Researcher: The target is a DUF6455 domain-containing protein from Roseivivax: MRPQPLGDPRRHLMRVRRMAKAIGADPAAARNSGVIEHAEWAEIVTRCRSCGAPERCDDWLDAHEESPDAMPGCLNARILEKLKP

The starting minibinder is: DNRRRIERIARRAARRLKAKLRRIDDEYAVPAIEGSDVRYELYYEDGDVTLVKVDKRGRLLAIYETLEEAAEALRAAQ

Computed backbone of the complex, before any changes:
């Protein structure tokens, strides 16, 4: 049996965008200032695609328009914290 | 309606990549030129334009999330 495939890139991009917005991180500003490159942003999305709890993430995001911290267990919590202004 | 704006963006991307434009529902895909090691996919979601650079296996190489970022990436494309 093959390893599990990664999640859909479009859906996970939207999840990372929503998570960043909820916690006040700004990936666009980070890219514009050179804090991260476009390839590093792609790596963040790819890490999200390996998440085992996408439905829980969607429910959490629906419930938290704003939050001081990312959802517990979010694989990108640490890096998104670094993308806050 | 944003559909015309999306079509214009997608056609410009297809011209720069010398690829045929394909439409998939509310999205546009710019398939890789045959023999290329990379391809670009253009997404439209909630008024936002995203250009995604991928390798042959579908691995994400880069993501460009504004029209300006996407245009710059297409000018530098190889």

Where do they meet?

Modeller: The binder's strands and loops lie against a largely helical site, with hydrophobic Leu13, Trp41, Ala42 and Val45 alongside His38, Arg10, Arg17 and Arg31. All structures and binding effects here are computed, not measured. Replaced residues are the binder's, and their partners are the target's.

Researcher: Glu27, in a loop, packs against Arg10 and forms a salt bridge with it. Does glutamate 27 to leucine lose affinity?

Modeller: No, predicted affinity is preserved. Leucine only grazes Arg10, so that bridge seems dispensable. The start remains the working design, which changes only when a candidate beats it.

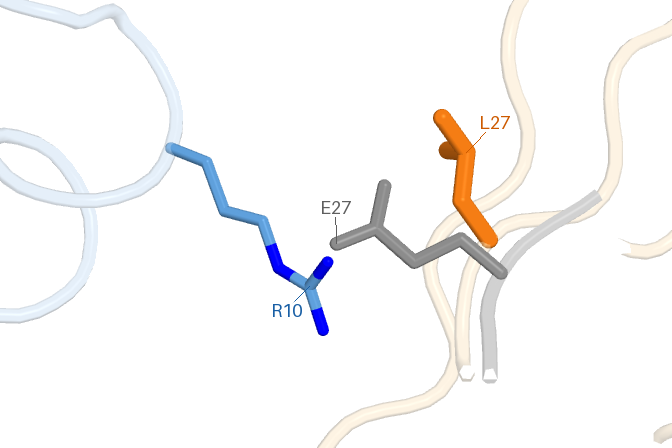
Glutamate 27 to leucine near Arg10, with the old side chain gray, the new orange and target residues blue. These views use one predicted model apiece and draw its polar contacts as dashes; only those that persist from model to model count as bonds in the text.

Researcher: Ala62, on strand 5, rests against His38. Would alanine 62 to glycine bind weaker or stronger?

Modeller: Roughly equally, by prediction. Glycine hardly reaches His38, Ala39 or Ala42, suggesting the methyl group adds little.

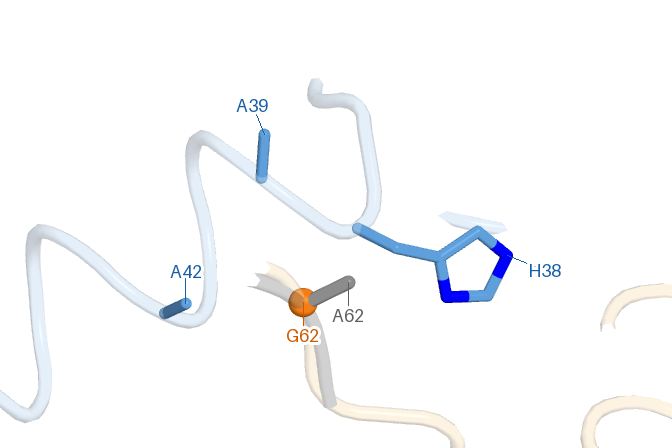
Alanine 62 to glycine, with His38, Ala39 and Ala42.

Researcher: Loop residue Glu65 forms salt bridges with Arg17 and Arg31, packs against Arg31 and Trp41, and hydrogen-bonds to Trp41. Does glutamate 65 to glutamine bind more tightly or loosely?

Modeller: It is expected to bind about as well. The neutral amide keeps the hydrogen bond and meets Leu13, so the charge appears optional.

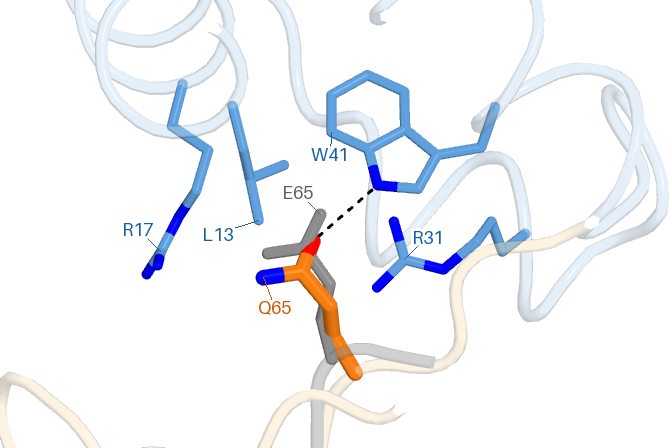
Glutamate 65 to glutamine, with Leu13, Arg17, Arg31 and Trp41.

Researcher: Asp48, on strand 4, just brushes Arg17. Would aspartate 48 to asparagine help or hurt?

Modeller: Neither, in the model. Asparagine is equally peripheral, so there is probably little attraction to lose.

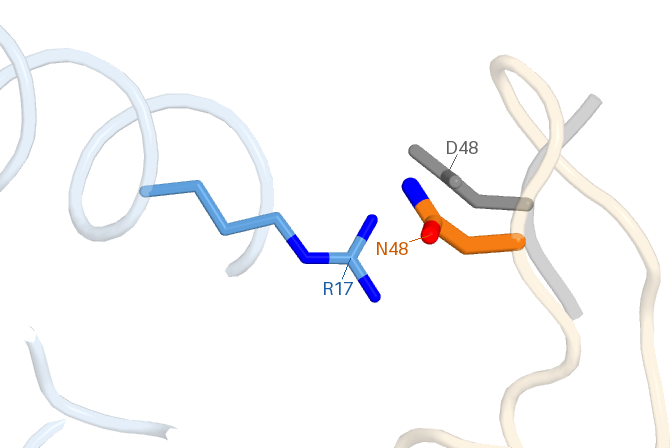
Aspartate 48 to asparagine, near Arg17.

Researcher: Tyr64, on strand 5, lies against His38. True or false: tyrosine 64 to asparagine would boost affinity.

Modeller: False; predicted affinity falls sharply, and no reliable binding arrangement emerges. A small amide may be a poor substitute for an aromatic ring against histidine.

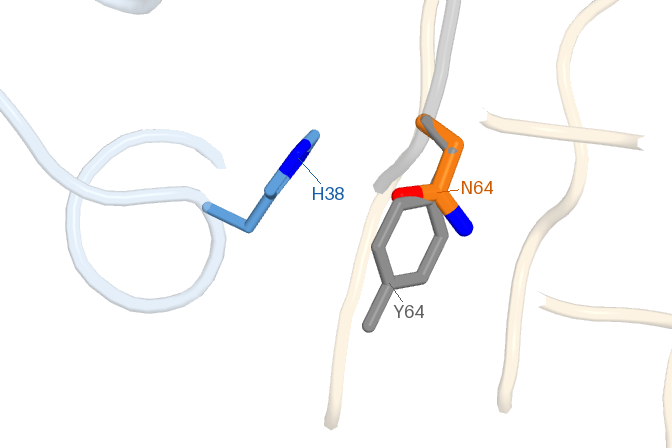
Tyrosine 64 to asparagine, beside His38.

Researcher: Leu61, on the same strand, skims Ala39 and Ala42. True or false: leucine 61 to glycine would outperform the working design.

Modeller: False, it is predicted to underperform. Local contacts are unchanged, though binder Glu27 stops packing against Arg10. Flexible glycine may loosen the strand.

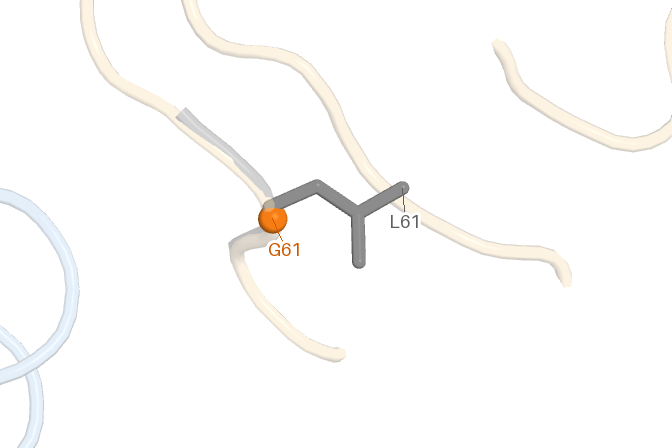
Leucine 61 to glycine, with no target residue close enough to draw.

Researcher: Take leucine 61 to histidine, tyrosine 64 to tryptophan and glutamate 69 to aspartate. Besides the contacts at 61 and 64, this involves Glu69, on helix 2, which pairs with Arg31 and packs against His38. Is affinity lost?

Modeller: Yes, according to the prediction. His61 stays marginal and Trp64 still meets His38, but the shorter Asp69 loses the salt bridge and scarcely reaches His38. Binder Gly58 gains a backbone hydrogen bond to Arg49, while Glu27 and Glu65 lose some packing. No single replacement can be blamed.

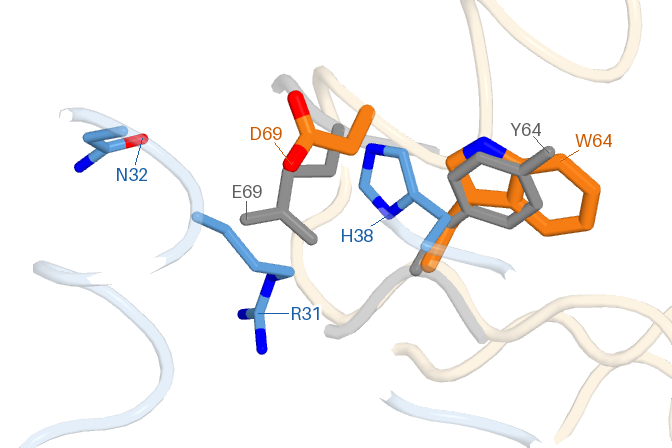
Glutamate 69 to aspartate and tyrosine 64 to tryptophan, with Arg31, Asn32 and His38.

Researcher: On strands 3 and 4, Tyr43 packs against Arg10, while Thr50 touches Leu13 and hydrogen-bonds to Arg17. Would tyrosine 43 to glutamine, threonine 50 to methionine and tyrosine 64 to threonine together bind weaker or stronger?

Modeller: Much weaker, most likely; the model finds no convincing placement. Losing the ring at 64 could matter again, but it is not isolated here.

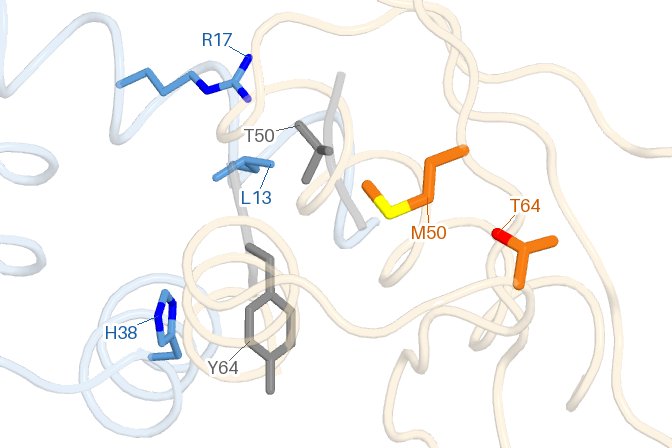
Threonine 50 to methionine and tyrosine 64 to threonine, overlaid on the earlier pose, with Leu13, Arg17 and His38.

Researcher: Gly35 sits in a loop without steady target contact. Does glycine 35 to alanine bind more tightly or loosely?

Modeller: More tightly, by prediction, and it becomes the working design. Alanine makes no steady contact either, though binder Glu65 gains packing against Leu13 and Glu27 loses it against Arg10. Contacts don't explain the gain; the loop may be stiffer.

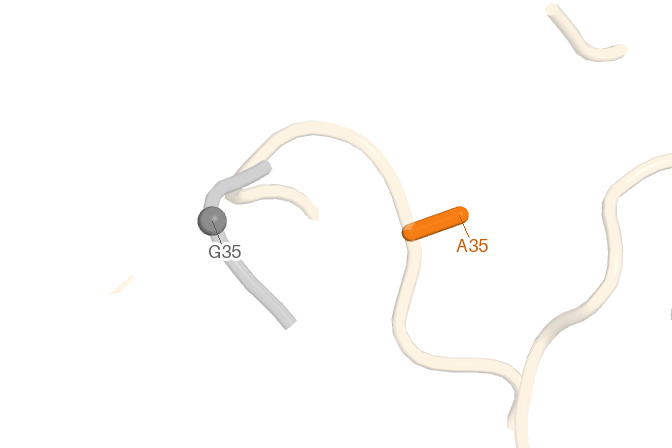
Glycine 35 to alanine, with the old binder overlaid on the new pose and no target residue close enough to draw.

Researcher: Glu65 now touches Leu13 as well as Arg17, Arg31 and Trp41. Would glutamate 65 to tryptophan help or hurt?

Modeller: It is predicted to help, and is carried forward. Tryptophan packs against Leu13, Arg17, Pro27, Ala28 and Trp41. Covering this largely nonpolar patch plausibly outweighs the salt bridges, which glutamine also did without. Elsewhere on the binder, Asp48 pairs with Arg17, Tyr43 reaches Leu13 and Leu60 reaches Ala42, while Glu69 loses its bridge to Arg31.

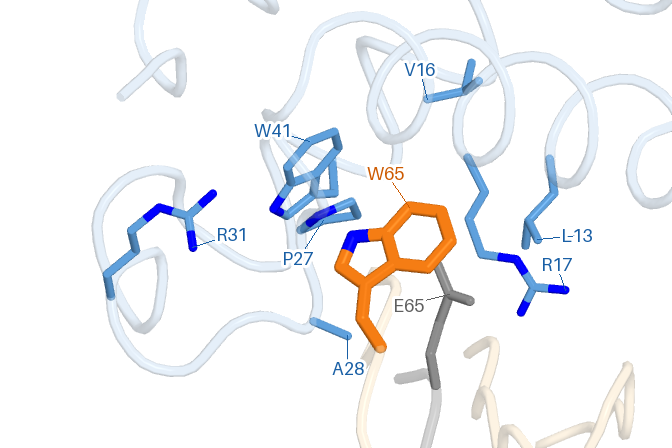
Glutamate 65 to tryptophan, with Leu13, Val16, Arg17, Pro27, Ala28, Arg31 and Trp41.

Researcher: Leu61 grazes His38, Ala39 and Ala42. True or false: leucine 61 to isoleucine would raise affinity.

Modeller: False; computed affinity stays level, so leucine remains. Isoleucine makes the same faint contacts and, unlike glycine, presumably supports the strand as well.

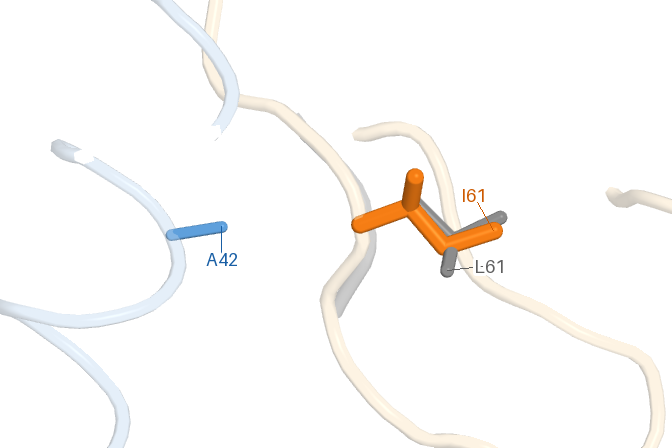
Leucine 61 to isoleucine, near Ala42.

Researcher: Loop residue Leu60 packs against Ala42 and Val45. True or false: leucine 60 to phenylalanine would outperform the working design.

Modeller: False, a tie is predicted, and it is not adopted. The ring adds Pro9, and binder Val52 meets Leu13, but leucine apparently covers enough already.

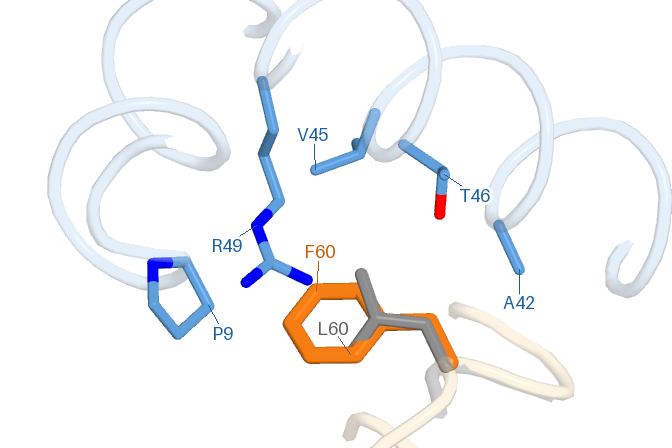
Leucine 60 to phenylalanine, with Pro9, Ala42, Val45, Thr46 and Arg49.

Researcher: Consider tyrosine 44 to phenylalanine, leucine 60 to valine and isoleucine 63 to alanine. Tyr44, on strand 3, brushes Arg10. Ile63, on strand 5, packs against Leu13, Trp41, Ala42 and Val45, with backbone hydrogen bonding to His38. Does this candidate lose affinity?

Modeller: Yes, the predicted loss is large. Phe44 has no steady contact, Val60 loses Val45, and Ala63 keeps its backbone bonding but packs only against Trp41. Thinner hydrophobic packing is a likely cause, though the replacements can't be separated.

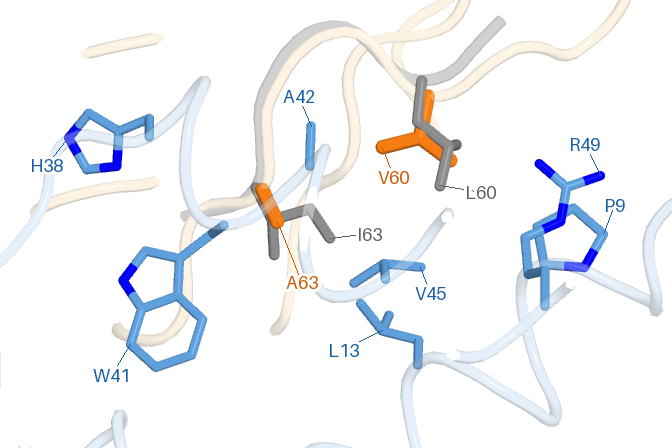
Isoleucine 63 to alanine and leucine 60 to valine, with Leu13, His38, Trp41, Ala42 and Val45.

Researcher: Loop residues Lys18 and Gly47 have no steady target contact, and Leu61 remains marginal. Would lysine 18 to glycine, glycine 47 to aspartate and leucine 61 to isoleucine bind weaker or stronger?

Modeller: Stronger, most likely, and all three enter the working design. Unchanged contacts offer no explanation. Isoleucine alone makes no difference, which points toward the loop replacements or the combination. A more negative binder might suit this arginine-rich site.

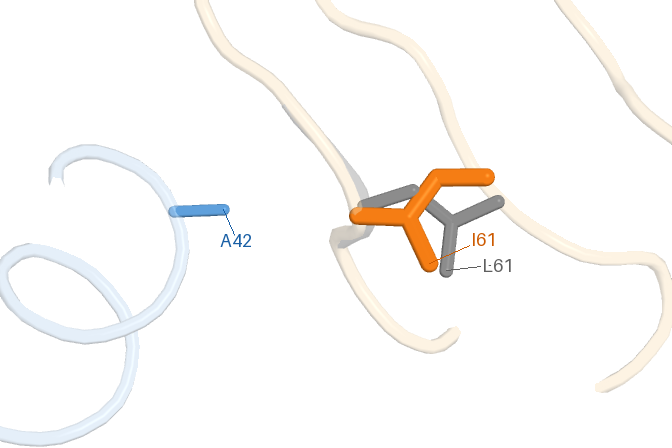
Leucine 61 to isoleucine in this candidate, near Ala42.

Researcher: Glu27 now forms a salt bridge with Arg11. Does glutamate 27 to glycine bind more tightly or loosely?

Modeller: Far more loosely, in the prediction. Glycine has no steady contact, and binder Tyr28 stops packing against Arg10. Since leucine is tolerated in the starting design, loop flexibility may matter more than charge, although the bridge partner differs here.

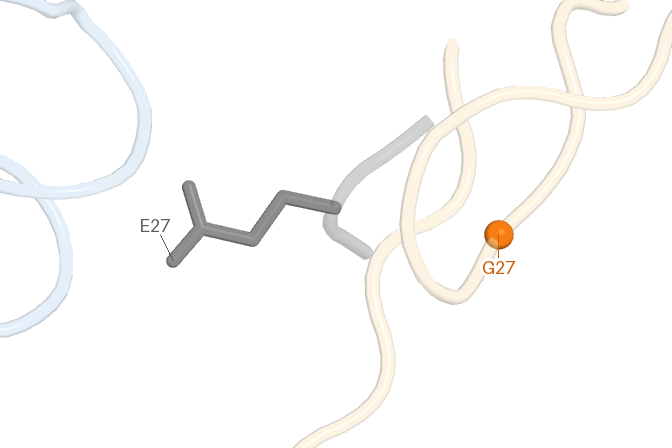
Glutamate 27 to glycine, with the old binder overlaid on the new pose and no target residue close enough to draw.

Researcher: Ile63 still sits against Leu13, Trp41, Ala42 and Val45. Would isoleucine 63 to glutamine help or hurt?

Modeller: It is expected to hurt badly, leaving no trustworthy pose. A polar amide probably gives up water here without finding hydrogen-bond partners.

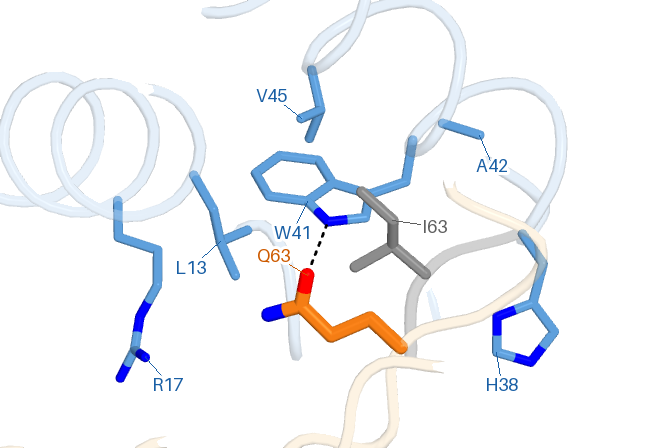
Isoleucine 63 to glutamine, with Leu13, His38, Trp41, Ala42 and Val45.

Researcher: Ala62 still rests against His38. True or false: alanine 62 to isoleucine would boost affinity.

Modeller: False; predicted affinity drops steeply. Isoleucine still meets His38 and binder Glu69 regains Arg31, but Tyr44 loses a backbone hydrogen bond to Arg10 and Trp65 loses Ala28. With glycine tolerated, bulk here probably shifts the binder out of place.

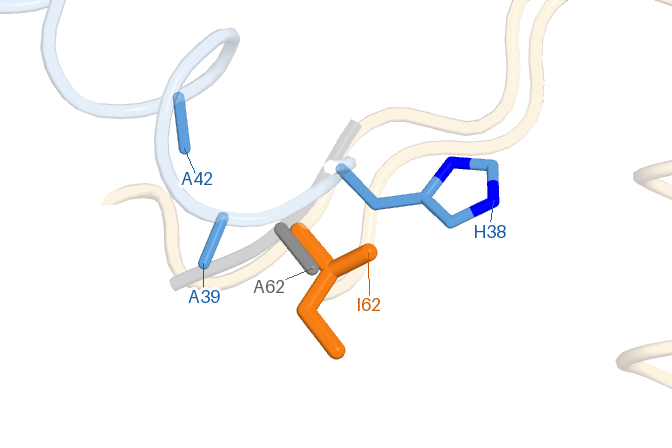
Alanine 62 to isoleucine, with His38, Ala39 and Ala42.

Researcher: Which design comes out best?

Modeller: The one carrying Gly18, Ala35, Asp47, Ile61 and Trp65, with a confidently modelled interface and far better predicted binding than the start: DNRRRIERIARRAARRLGAKLRRIDDEYAVPAIEASDVRYELYYEDDDVTLVKVDKRGRLIAIYWTLEEAAEALRAAQ

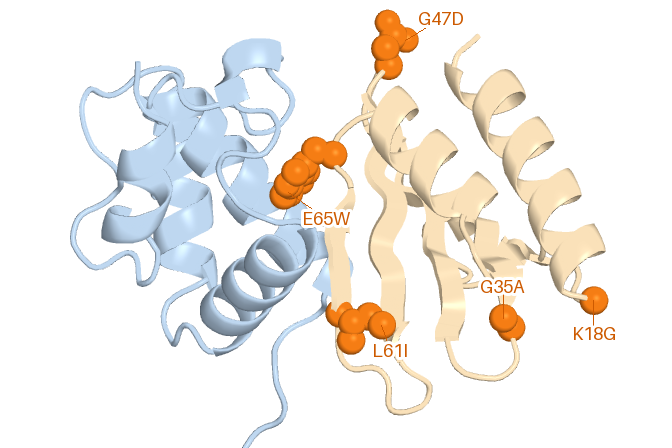
The final complex, with the target pale blue, the binder pale orange and side chains differing from the start as orange spheres.

Researcher: What does this target want from a binder?

Modeller: The predictions favor a hydrophobic center on and around strand 5. Ile63 covers Leu13, Trp41, Ala42 and Val45 while its backbone bonds to His38. Position 62 favors a small residue, 64 tyrosine against His38, and 60 leucine or phenylalanine. Tryptophan at 65 extends the packing to Val16, Pro27 and Ala28. Around this center, the binder's Tyr28 and Tyr43 lie against Arg10, while Glu27 and Asp48 pair with Arg11 and Arg17, though individual salt bridges often seem expendable. The predictions argue against glutamine at 63, bulk at 62, small polar residues at 64, and glycine at 27 or 61.